Target, an mRNA interferase from a Deltaproteobacteria bacterium: MVIRRGQIWWVDFADRGGSEPGYRHPALVLQRDEVNASRIATVVVCVLTSNRALARAPGNTLLPRRATRLARDCVANASQLATVNKDDLDQLIATLPRDLLAKVSRGVGWFLQLES

Starting antibody Fv: VH: EVQLVESGGGLVQPGGSLRLSCAASGFTFSDYAISWVRQAPGKGLEWVSVISSTGNTFYADSVKGRFTISRHNSKNTLYLQMNSLRAEDTAVYYCARFRIKSSVWGQGTTVTVSS VL: DIVMTQSPSFLSASVGDRVTITCRASQGIDNGLAWYQQKPGKAPKLLIYAASKLKSGVPSRFSGSGSGTEFTLTISSLQPEDFATYYCQQNDYESPPTFGQGTKLEIK

Predicted complex (target, then binder):
């Protein structure tokens, strides 16, 4: 199993603490590939939500279903960054196109006030 | 072995109240969301409620405002407080832990609402 | 909430038969569907997850297919122990995990 930045996976959020009743969620890998290739047991992801109203929140990015191969358009929710075990990544869905990954990355960077 | 054991079922009048318990063992209870699922006699499975590891709660529309899910992590116990009970709440009540590749269910406890 | 509709509600079949049970979701749920088997007086047992993946220990005569809104459980050669009620369950990420109404499979 090769985990790469920009991949979208079905993730088992059994530990959750989330604001949603489901336990299976799509998430976008944001962790850099040098770390993904290391022996670290965890990966940082951005949760995807089908709540399209959240696309208006600053830092969030609308992802059309064509780009994600999901049944519905979704939003990369910059306020829902999570650290998950690599073993909780169940199934690779797609790899996000570079332009959309860059847009998500800028939105998350703004949300976290990272150095420009 | 991961186990869930329900208790507290019984006979209750319409409009009455009852509190169900679910005792968990064999896993770190505080790390998991746990659900209540019910099954009326001769009927299908109906999801009722879930509580997350951090205490966020969700309810089926049929029970909102009447049922309250809660947990006591140090006792490894899930609760369902059922108020304003109706005949249609008559069912076997299961607690369940859902994962993508597995589920754990208790044996169920029977609630009967009749006058 | 996502409504799950199963068909048929009741099925009568003989040992050795191939049976098919279908489940339709009221909206797209990707492959977020599980199939459960329940025998009288017992809690449900997971058979299939992610629409088509067999849970460990489940016989290979069980198979699942579908994605989006339409899903199928197939038993390729019915055995005596397969007479039970079958439920689909959606586990879409923003919806409570709701069940189909069930399909009761009885011996002919």
């Amino acid at each position: 199993m090769v985990i790469r930045r920009g991949q979208i996976w079905w993730v088992d959020f059994a530990d959750r603490g989330g604001s949603e009743p489901g336990y299976r969620h799509p998430a976008l890998v944001l962790q850099r590939d040098e770390v993904n290739a290391s022996r670290i047991a965890t990966v940082v992801v951005c949760v995807l939500t089908s709540n399209r109203a959240l696309a208006r929140a600053p830092g969030n990015t609308l992802l059309p279903r064509r780009a994600t191969r999901l049944a519905r358009d979704c939003v990369a929710n910059a306020s829902q960054l999570a650290t998950v075990n690599k073993d909780d990544l169940d199934q690779l869905i797609a790899t996000l196109p570079r332009d959309l990954l860059a847009k998500v990355s800028r939105g998350v960077g703004w949300f976290l006030q990272l150095e420009s | 072995e991961v186990q869930l054991v329900e208790s507290g079922g019984g006979l209750v009048q319409p409009g009455g109240s009852l509190r169900l318990s679910c005792a968990a063992s064999g896993f770190t209870f505080s790390d998991y969301a746990i659900s209540w699922v019910r099954q009326a006699p001769g009927k299908g499975l109906e999801w009722v409620s879930v509580i997350s590891s951090t205490g966020n709660t969700f309810y089926a529309d049929s029970v909102k405002g009447r049922f309250t899910i809660s947990r006591h992590n140090s006792k490894n116990t899930l609760y369902l407080q059922m108020n304003s009970l109706r005949a249609e709440d008559t069912a076997v009540y299961y607690c369940a832990r859902f994962r993508i590749k597995s589920s754990v269910w208790g044996q169920g406890t029977t609630v009967t609402v009749s006058s | 909430d996502i409504v799950m509709t199963q068909s048929p509600s009741f099925l009568s079949a003989s040992v050795g038969d191939r049976v098919t049970i279908t489940c339709r979701a009221s909206q797209g749920i990707d492959n977020g569907l599980a199939w459960y088997q329940q025998k009288p007086g017992k809690a449900p047992k997971l058979l299939i997850y992610a629409a088509s993946k067999l849970k460990s220990g489940v016989p290979s005569r069980f198979s699942g297919s579908g994605s989006g809104t339409e899903f199928t459980l197939t038993i390729s050669s019915l055995q005596p122990e397969d007479f039970a009620t079958y439920y689909c369950q959606q586990n879409d990420y923003e919806s409570p995990p709701t069940f189909g109404q069930g399909t009761k499979l009885e011996i002919k």

The site comprised a target loop spanning Ala14 to Tyr23, strand residues including Trp10, Asp12, Arg24 and Asp90, and patches around Ser50 and Arg72. Binder residues carry the prefix H: (heavy chain) or L: (light chain), target residues carry none, and numbering is sequential along each chain. All structures and effects described here were predicted computationally, and none was measured in an experiment. Each design was compared with its parent, the best design up to that point.

## Design 1: H:Lys101Arg and L:Lys53Arg

All told, the H:Lys101Arg and L:Lys53Arg variant was predicted to bind more strongly. In CDR-H3, H:Arg101 kept the lysine's salt bridge to Asp90. In CDR-L2, L:Lys53 had only grazed Asp90 and Gln91, whereas the arginine also paired with Asp90. Its long reach and broad charged group may have suited this acidic patch, although the mutations were not tested separately. Both were carried forward.

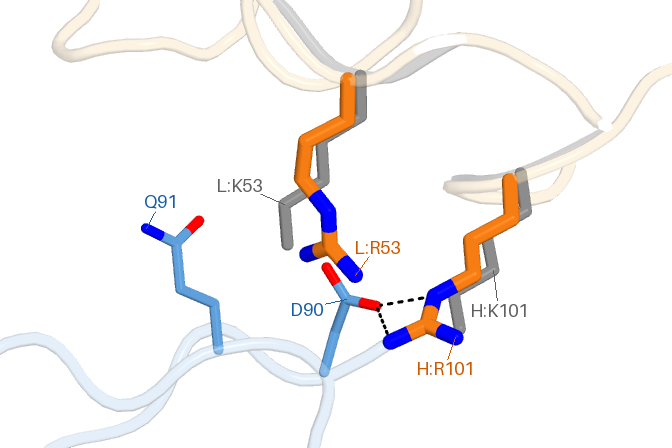
H:Lys101Arg and L:Lys53Arg are shown with old side chains in gray, new ones in orange, and target Asp90 and Gln91 in blue. Each close-up shows one of several predicted models, with close polar atoms joined by dashes; a bond that most other predictions lack is treated as absent in the text.

## Design 2: H:Asn56His and L:Gly28Tyr

The predicted effect of H:Asn56His with L:Gly28Tyr was weaker binding. H:Asn56 in CDR-H2 had hydrogen-bonded to the Gly17 backbone, while histidine merely brushed Gly18 and Ser19. The new CDR-L1 tyrosine packed against Ala71, apparently too little to offset this and other losses, including the hydrogen bond from L:Glu94 to Thr49. The parent was kept.

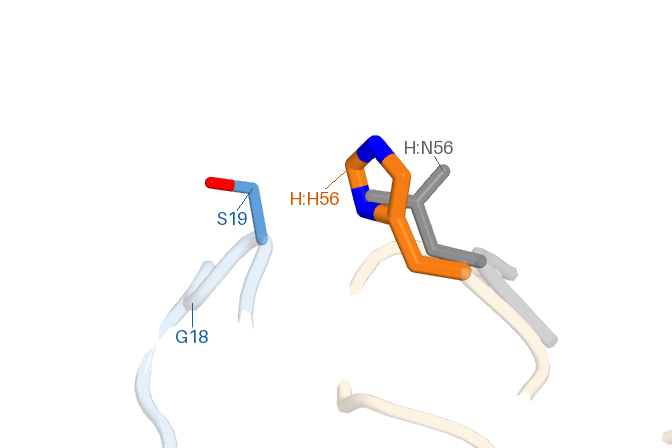
H:Asn56His is shown near Gly18 and Ser19, with the old binder superimposed on the new pose.

## Design 3: L:Tyr93His and L:Pro97Thr

Binding was modelled for L:Tyr93His and L:Pro97Thr, which together hurt it. In CDR-L3, L:Tyr93 had lain against Trp10, His25, Pro26, Thr49, Ser50 and Arg72, but histidine retained only His25 and Pro26. L:Thr97 lost the proline's marginal contact with Pro21. The smaller ring at L:93 probably left this broad surface underfilled, and neither mutation was retained.

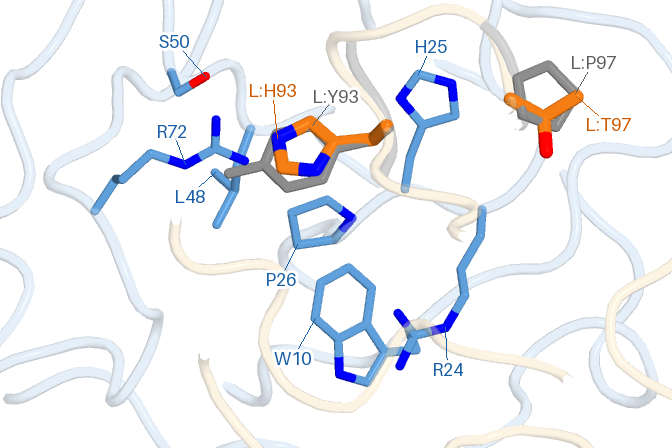
L:Tyr93His and L:Pro97Thr are shown with target residues including Trp10, His25, Pro26 and Arg72.

## Design 4: H:Phe58Tyr and L:Glu94Asp

With H:Phe58Tyr and L:Glu94Asp, the modelled association seemed to hold. The CDR-H2 tyrosine preserved packing along Ser19 to Pro21 and added hydrogen bonds to the Ser19 and Glu20 backbone. L:Asp94, like glutamate, hydrogen-bonded to Thr49 and Ser50 and sat near the similarly charged Glu20. The extra bonds brought no evident net gain, and the parent stayed.

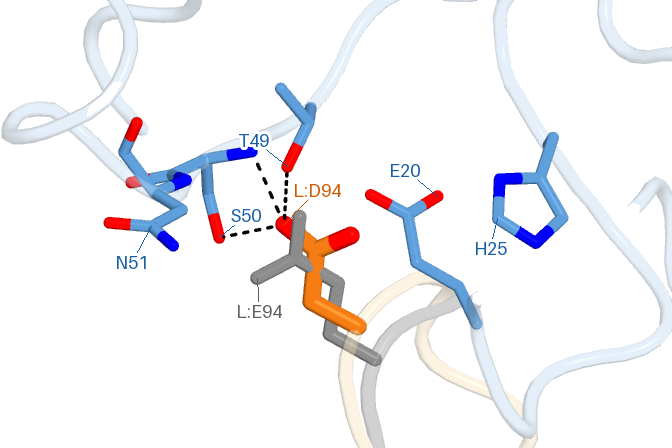
L:Glu94Asp is shown with Glu20, His25, Thr49, Ser50 and Asn51.

## Design 5: H:Arg99His and L:Glu94Tyr

Overall, the H:Arg99His and L:Glu94Tyr variant was predicted to bind far more weakly. H:Arg99 had formed salt bridges with Asp12 and Asp88; the largely neutral histidine kept the packing but replaced these with a hydrogen bond to Asp12. L:Tyr94 rested against Glu20, Ser50 and Arg72 without the glutamate's hydrogen bonds. Either loss of polar contacts could have been responsible, and the pair was dropped.

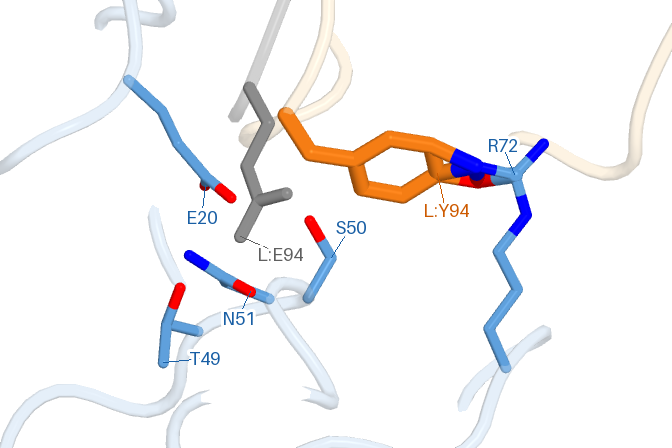
L:Glu94Tyr is shown with Glu20, Thr49, Ser50, Asn51 and Arg72.

## Design 6: H:Arg101His and L:Asp30Leu

The expected effect of H:Arg101His with L:Asp30Leu was much weaker binding. Histidine traded the Asp90 salt bridge for a hydrogen bond to Asp12. In CDR-L1, L:Asp30 had contacted Trp10, Leu70 and Ala71 and hydrogen-bonded to the Ala71 backbone, whereas the nonpolar leucine met only Leu70. Both mutations plausibly removed polar anchors, and neither was kept.

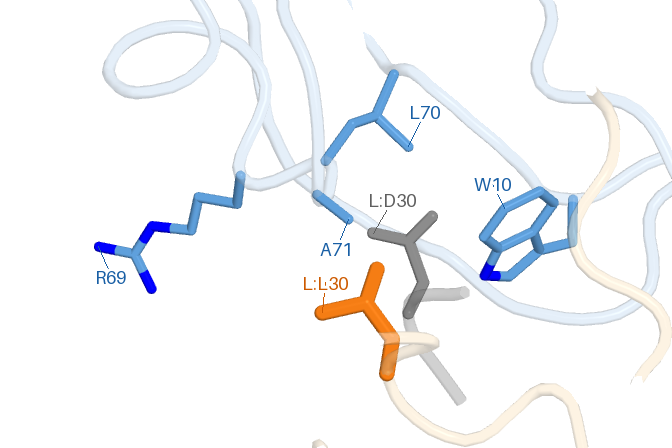
L:Asp30Leu is shown with Trp10, Arg69, Leu70 and Ala71.

## Design 7: L:Gly28Asp and L:Gly32Trp

Binding was computed for L:Gly28Asp and L:Gly32Trp, which hurt it severely. In the parent, L:Gly28 had lightly touched Ala71 and Arg72, and L:Gly32 had grazed Arg24. The variant could not be placed reliably on the target, so its contacts offered no explanation. Crowding by tryptophan or a distorted CDR-L1 backbone was possible. The parent was retained.

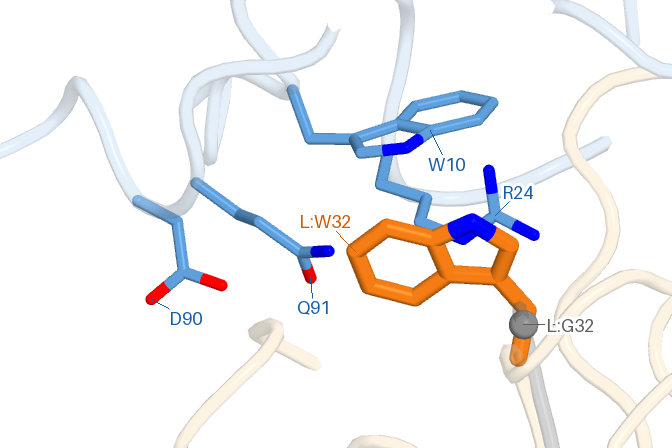
L:Gly32Trp is shown with Trp10, Arg24, Asp90 and Gln91.

## Design 8: H:Thr54Asp and L:Asn31Asp

With H:Thr54Asp and L:Asn31Asp, the predicted association seemed to improve. L:Asn31 had hydrogen-bonded to Arg24 and Gln91; aspartate, similar in shape but charged, formed a salt bridge with Arg24. H:Thr54 had skimmed Gly17, and its replacement made no lasting contact. Nearby, L:Asn91 gained packing with Arg24 and L:Tyr93 with Cys74. The salt bridge was a plausible contributor, though not isolated, and both mutations entered the parent.

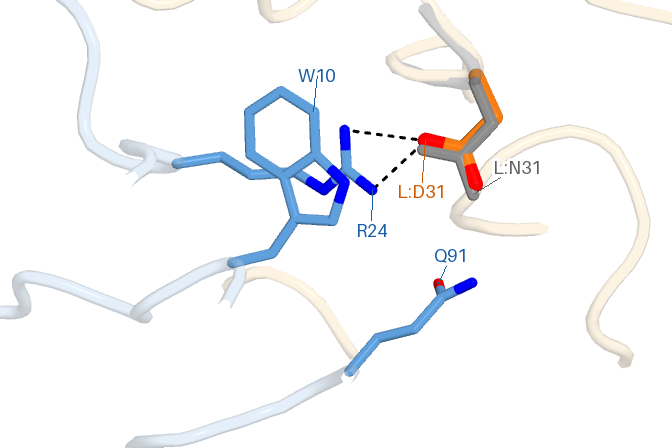
L:Asn31Asp is shown with Trp10, Arg24 and Gln91.

## Design 9: L:Ser95Pro and L:Pro96Asp

All told, the L:Ser95Pro and L:Pro96Asp variant was expected to bind far more weakly. L:Pro96 had packed against Pro21, which aspartate scarcely reached, while L:95 stayed peripheral. L:Tyr93 shifted its contacts, and H:Ile100 lost Tyr23. Moving the proline may have reshaped CDR-L3, and a carboxylate was probably a poor partner for the nonpolar Pro21 ring. The pair was discarded.

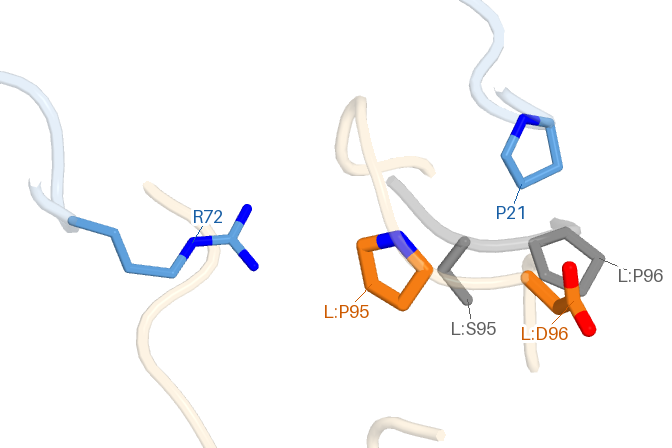
L:Ser95Pro and L:Pro96Asp are shown with Pro21 and Arg72.

## Design 10: H:Ile100Leu and L:Asp92Gly

The computed effect of H:Ile100Leu with L:Asp92Gly was a large drop in binding. H:Ile100 had fitted among Asp12, Tyr23, Arg24 and Asp90, its backbone hydrogen-bonding to Asp12; leucine kept only Arg24 and Asp90. Glycine removed the salt bridge from L:Asp92 to Arg72. The backbone bond from H:Ala33 to Ala14 and the bridge from H:Arg99 to Asp88 also disappeared, suggesting a wider disturbance. The parent was unchanged.

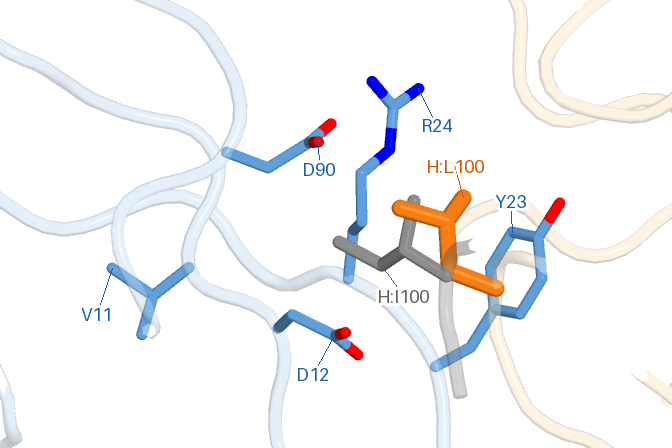
H:Ile100Leu is shown with Val11, Asp12, Tyr23, Arg24 and Asp90.

## Design 11: L:Leu33Val and L:Pro97Met

Binding was modelled for L:Leu33Val and L:Pro97Met, which together helped it. Neither original residue had steadily contacted the target, nor did the valine, and methionine only brushed Tyr23. Direct contacts therefore did not explain the result. H:Arg101 gained a hydrogen bond to the Asp90 backbone, perhaps through an indirect adjustment of the loops. Both mutations were carried forward.

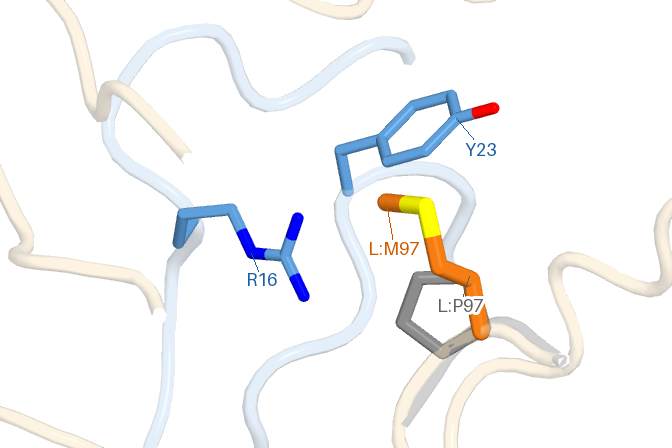
L:Pro97Met is shown with Arg16 and Tyr23.

## Design 12: H:Val50Ala and L:Glu94Leu

With H:Val50Ala and L:Glu94Leu, the modelled association seemed to deteriorate sharply. Shortening H:Val50 in CDR-H2 removed its contact with Pro21. L:Leu94 lay against Glu20 and Ser50 but could not reproduce the hydrogen bonds to Thr49 and Ser50. Alongside the aspartate and tyrosine variants, this suggested that a carboxylate suited L:94 despite the nearby Glu20, although each variant carried a second mutation. The parent was kept.

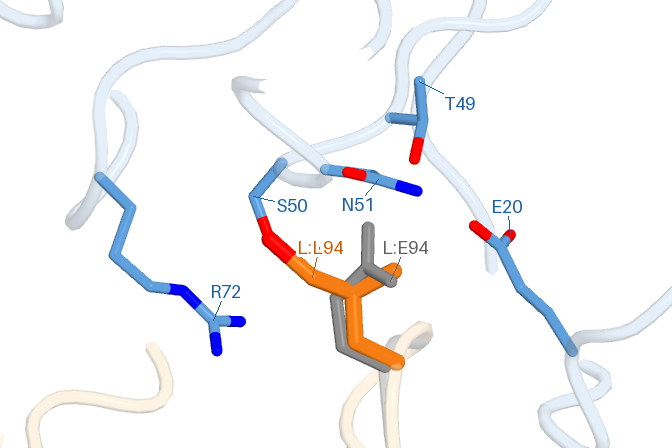
L:Glu94Leu is shown with Glu20, Thr49, Ser50, Asn51 and Arg72.

## Design 13: H:Phe58Leu and L:Asn91Asp

On balance, the H:Phe58Leu and L:Asn91Asp variant was predicted to bind about as well as the parent. Leucine contacted Gly18 in place of Glu20 and Pro21. L:Asp91 preserved the hydrogen bond and packing with Tyr23 and added contact with Arg24, while H:Arg101 lost its bond to the Asp90 backbone. The positions may have been tolerant, or the effects may have cancelled. Neither mutation was adopted.

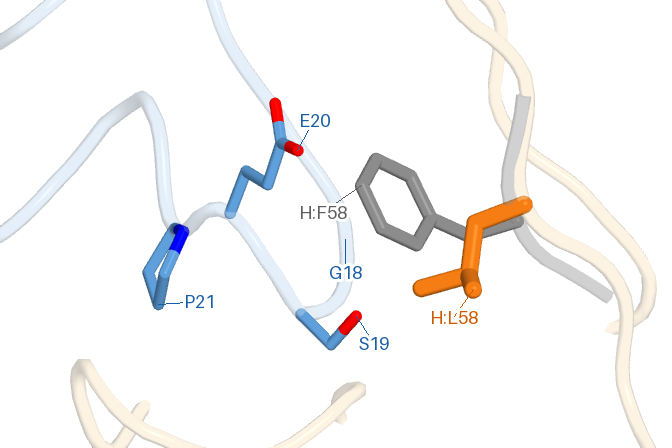
H:Phe58Leu is shown with Gly18, Ser19, Glu20 and Pro21.

## Design 14: H:Phe98Ile and L:Asp31Glu

The predicted effect of H:Phe98Ile with L:Asp31Glu was far weaker binding. Isoleucine in CDR-H3 still met Tyr23, though without an aromatic ring. L:Glu31 kept the negative charge but lost the Arg24 salt bridge, suggesting that side-chain length mattered to this pairing. The two contributions could not be separated, and the parent stayed.

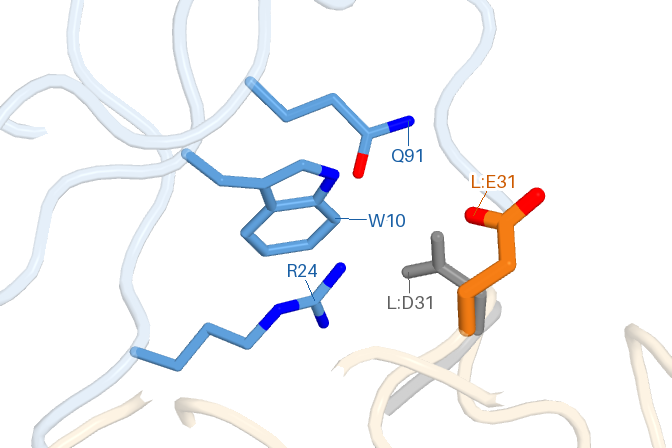
L:Asp31Glu is shown with Trp10, Arg24 and Gln91.

## Design 15: H:Phe58Tyr and L:Tyr93Trp

Binding was computed for H:Phe58Tyr and L:Tyr93Trp, which together hurt it. H:Tyr58 packed against Glu20 and Pro21 as phenylalanine had. L:Trp93 lost Cys74 but added Leu48, Thr49 and Ser50, so the contacts did not readily explain the decline. Because H:Phe58Tyr had appeared in the neutral design 4, a poorer fit of the larger ring was a tentative explanation. Neither mutation was retained.

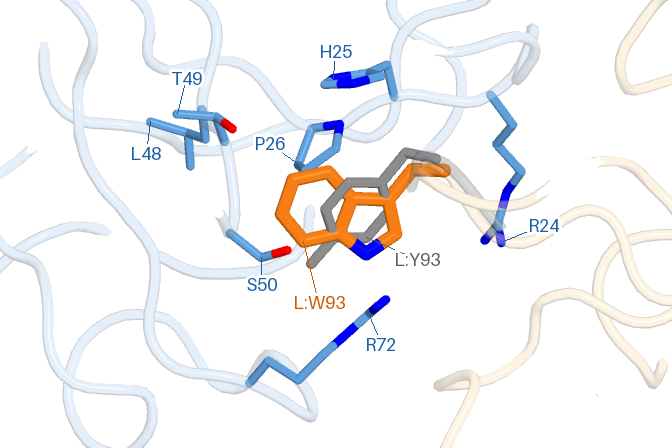
L:Tyr93Trp is shown with target residues including His25, Pro26, Leu48, Thr49 and Ser50.

## Final design and target preferences

The best design overall was design 11: VH: EVQLVESGGGLVQPGGSLRLSCAASGFTFSDYAISWVRQAPGKGLEWVSVISSDGNTFYADSVKGRFTISRHNSKNTLYLQMNSLRAEDTAVYYCARFRIRSSVWGQGTTVTVSS VL: DIVMTQSPSFLSASVGDRVTITCRASQGIDDGVAWYQQKPGKAPKLLIYAASRLKSGVPSRFSGSGSGTEFTLTISSLQPEDFATYYCQQNDYESPMTFGQGTKLEIK

It carried H:Thr54Asp, H:Lys101Arg, L:Asn31Asp, L:Leu33Val, L:Lys53Arg and L:Pro97Met. It was predicted to bind far better than the starting Fv, with a confidently modelled interface.

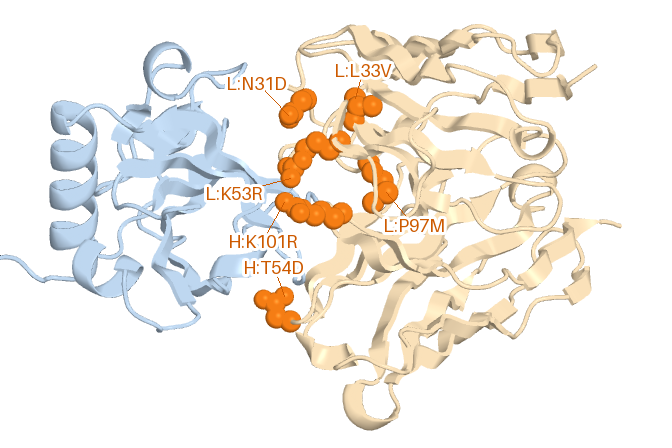
The final complex is shown with the target in pale blue, the binder in pale orange, and side chains that differ from the start as orange spheres.

The predictions favored matching the target's charges. Arginines at H:99, H:101 and L:53 suited the acidic patch of Asp12, Asp88 and Asp90. Aspartates suited the basic residues, with L:31 facing Arg24, and L:30 and L:92 facing Arg72. An acidic side chain at L:94 supplied hydrogen bonds to Thr49 and Ser50.

For packing, the models favored tyrosine at L:93 against Trp10, His25 and Pro26, isoleucine at H:100, phenylalanine at H:98 against Tyr23, and H:Val50 and L:Pro96 around Pro21. H:58 and L:91 appeared more permissive. Because mutations came in pairs, these individual preferences remained inferences. The predictions argued against removing salt bridges, lengthening L:Asp31, resizing the L:93 ring, placing leucine or tyrosine at L:94, moving the L:96 proline, and adding charge and bulk together at L:Gly28 and L:Gly32.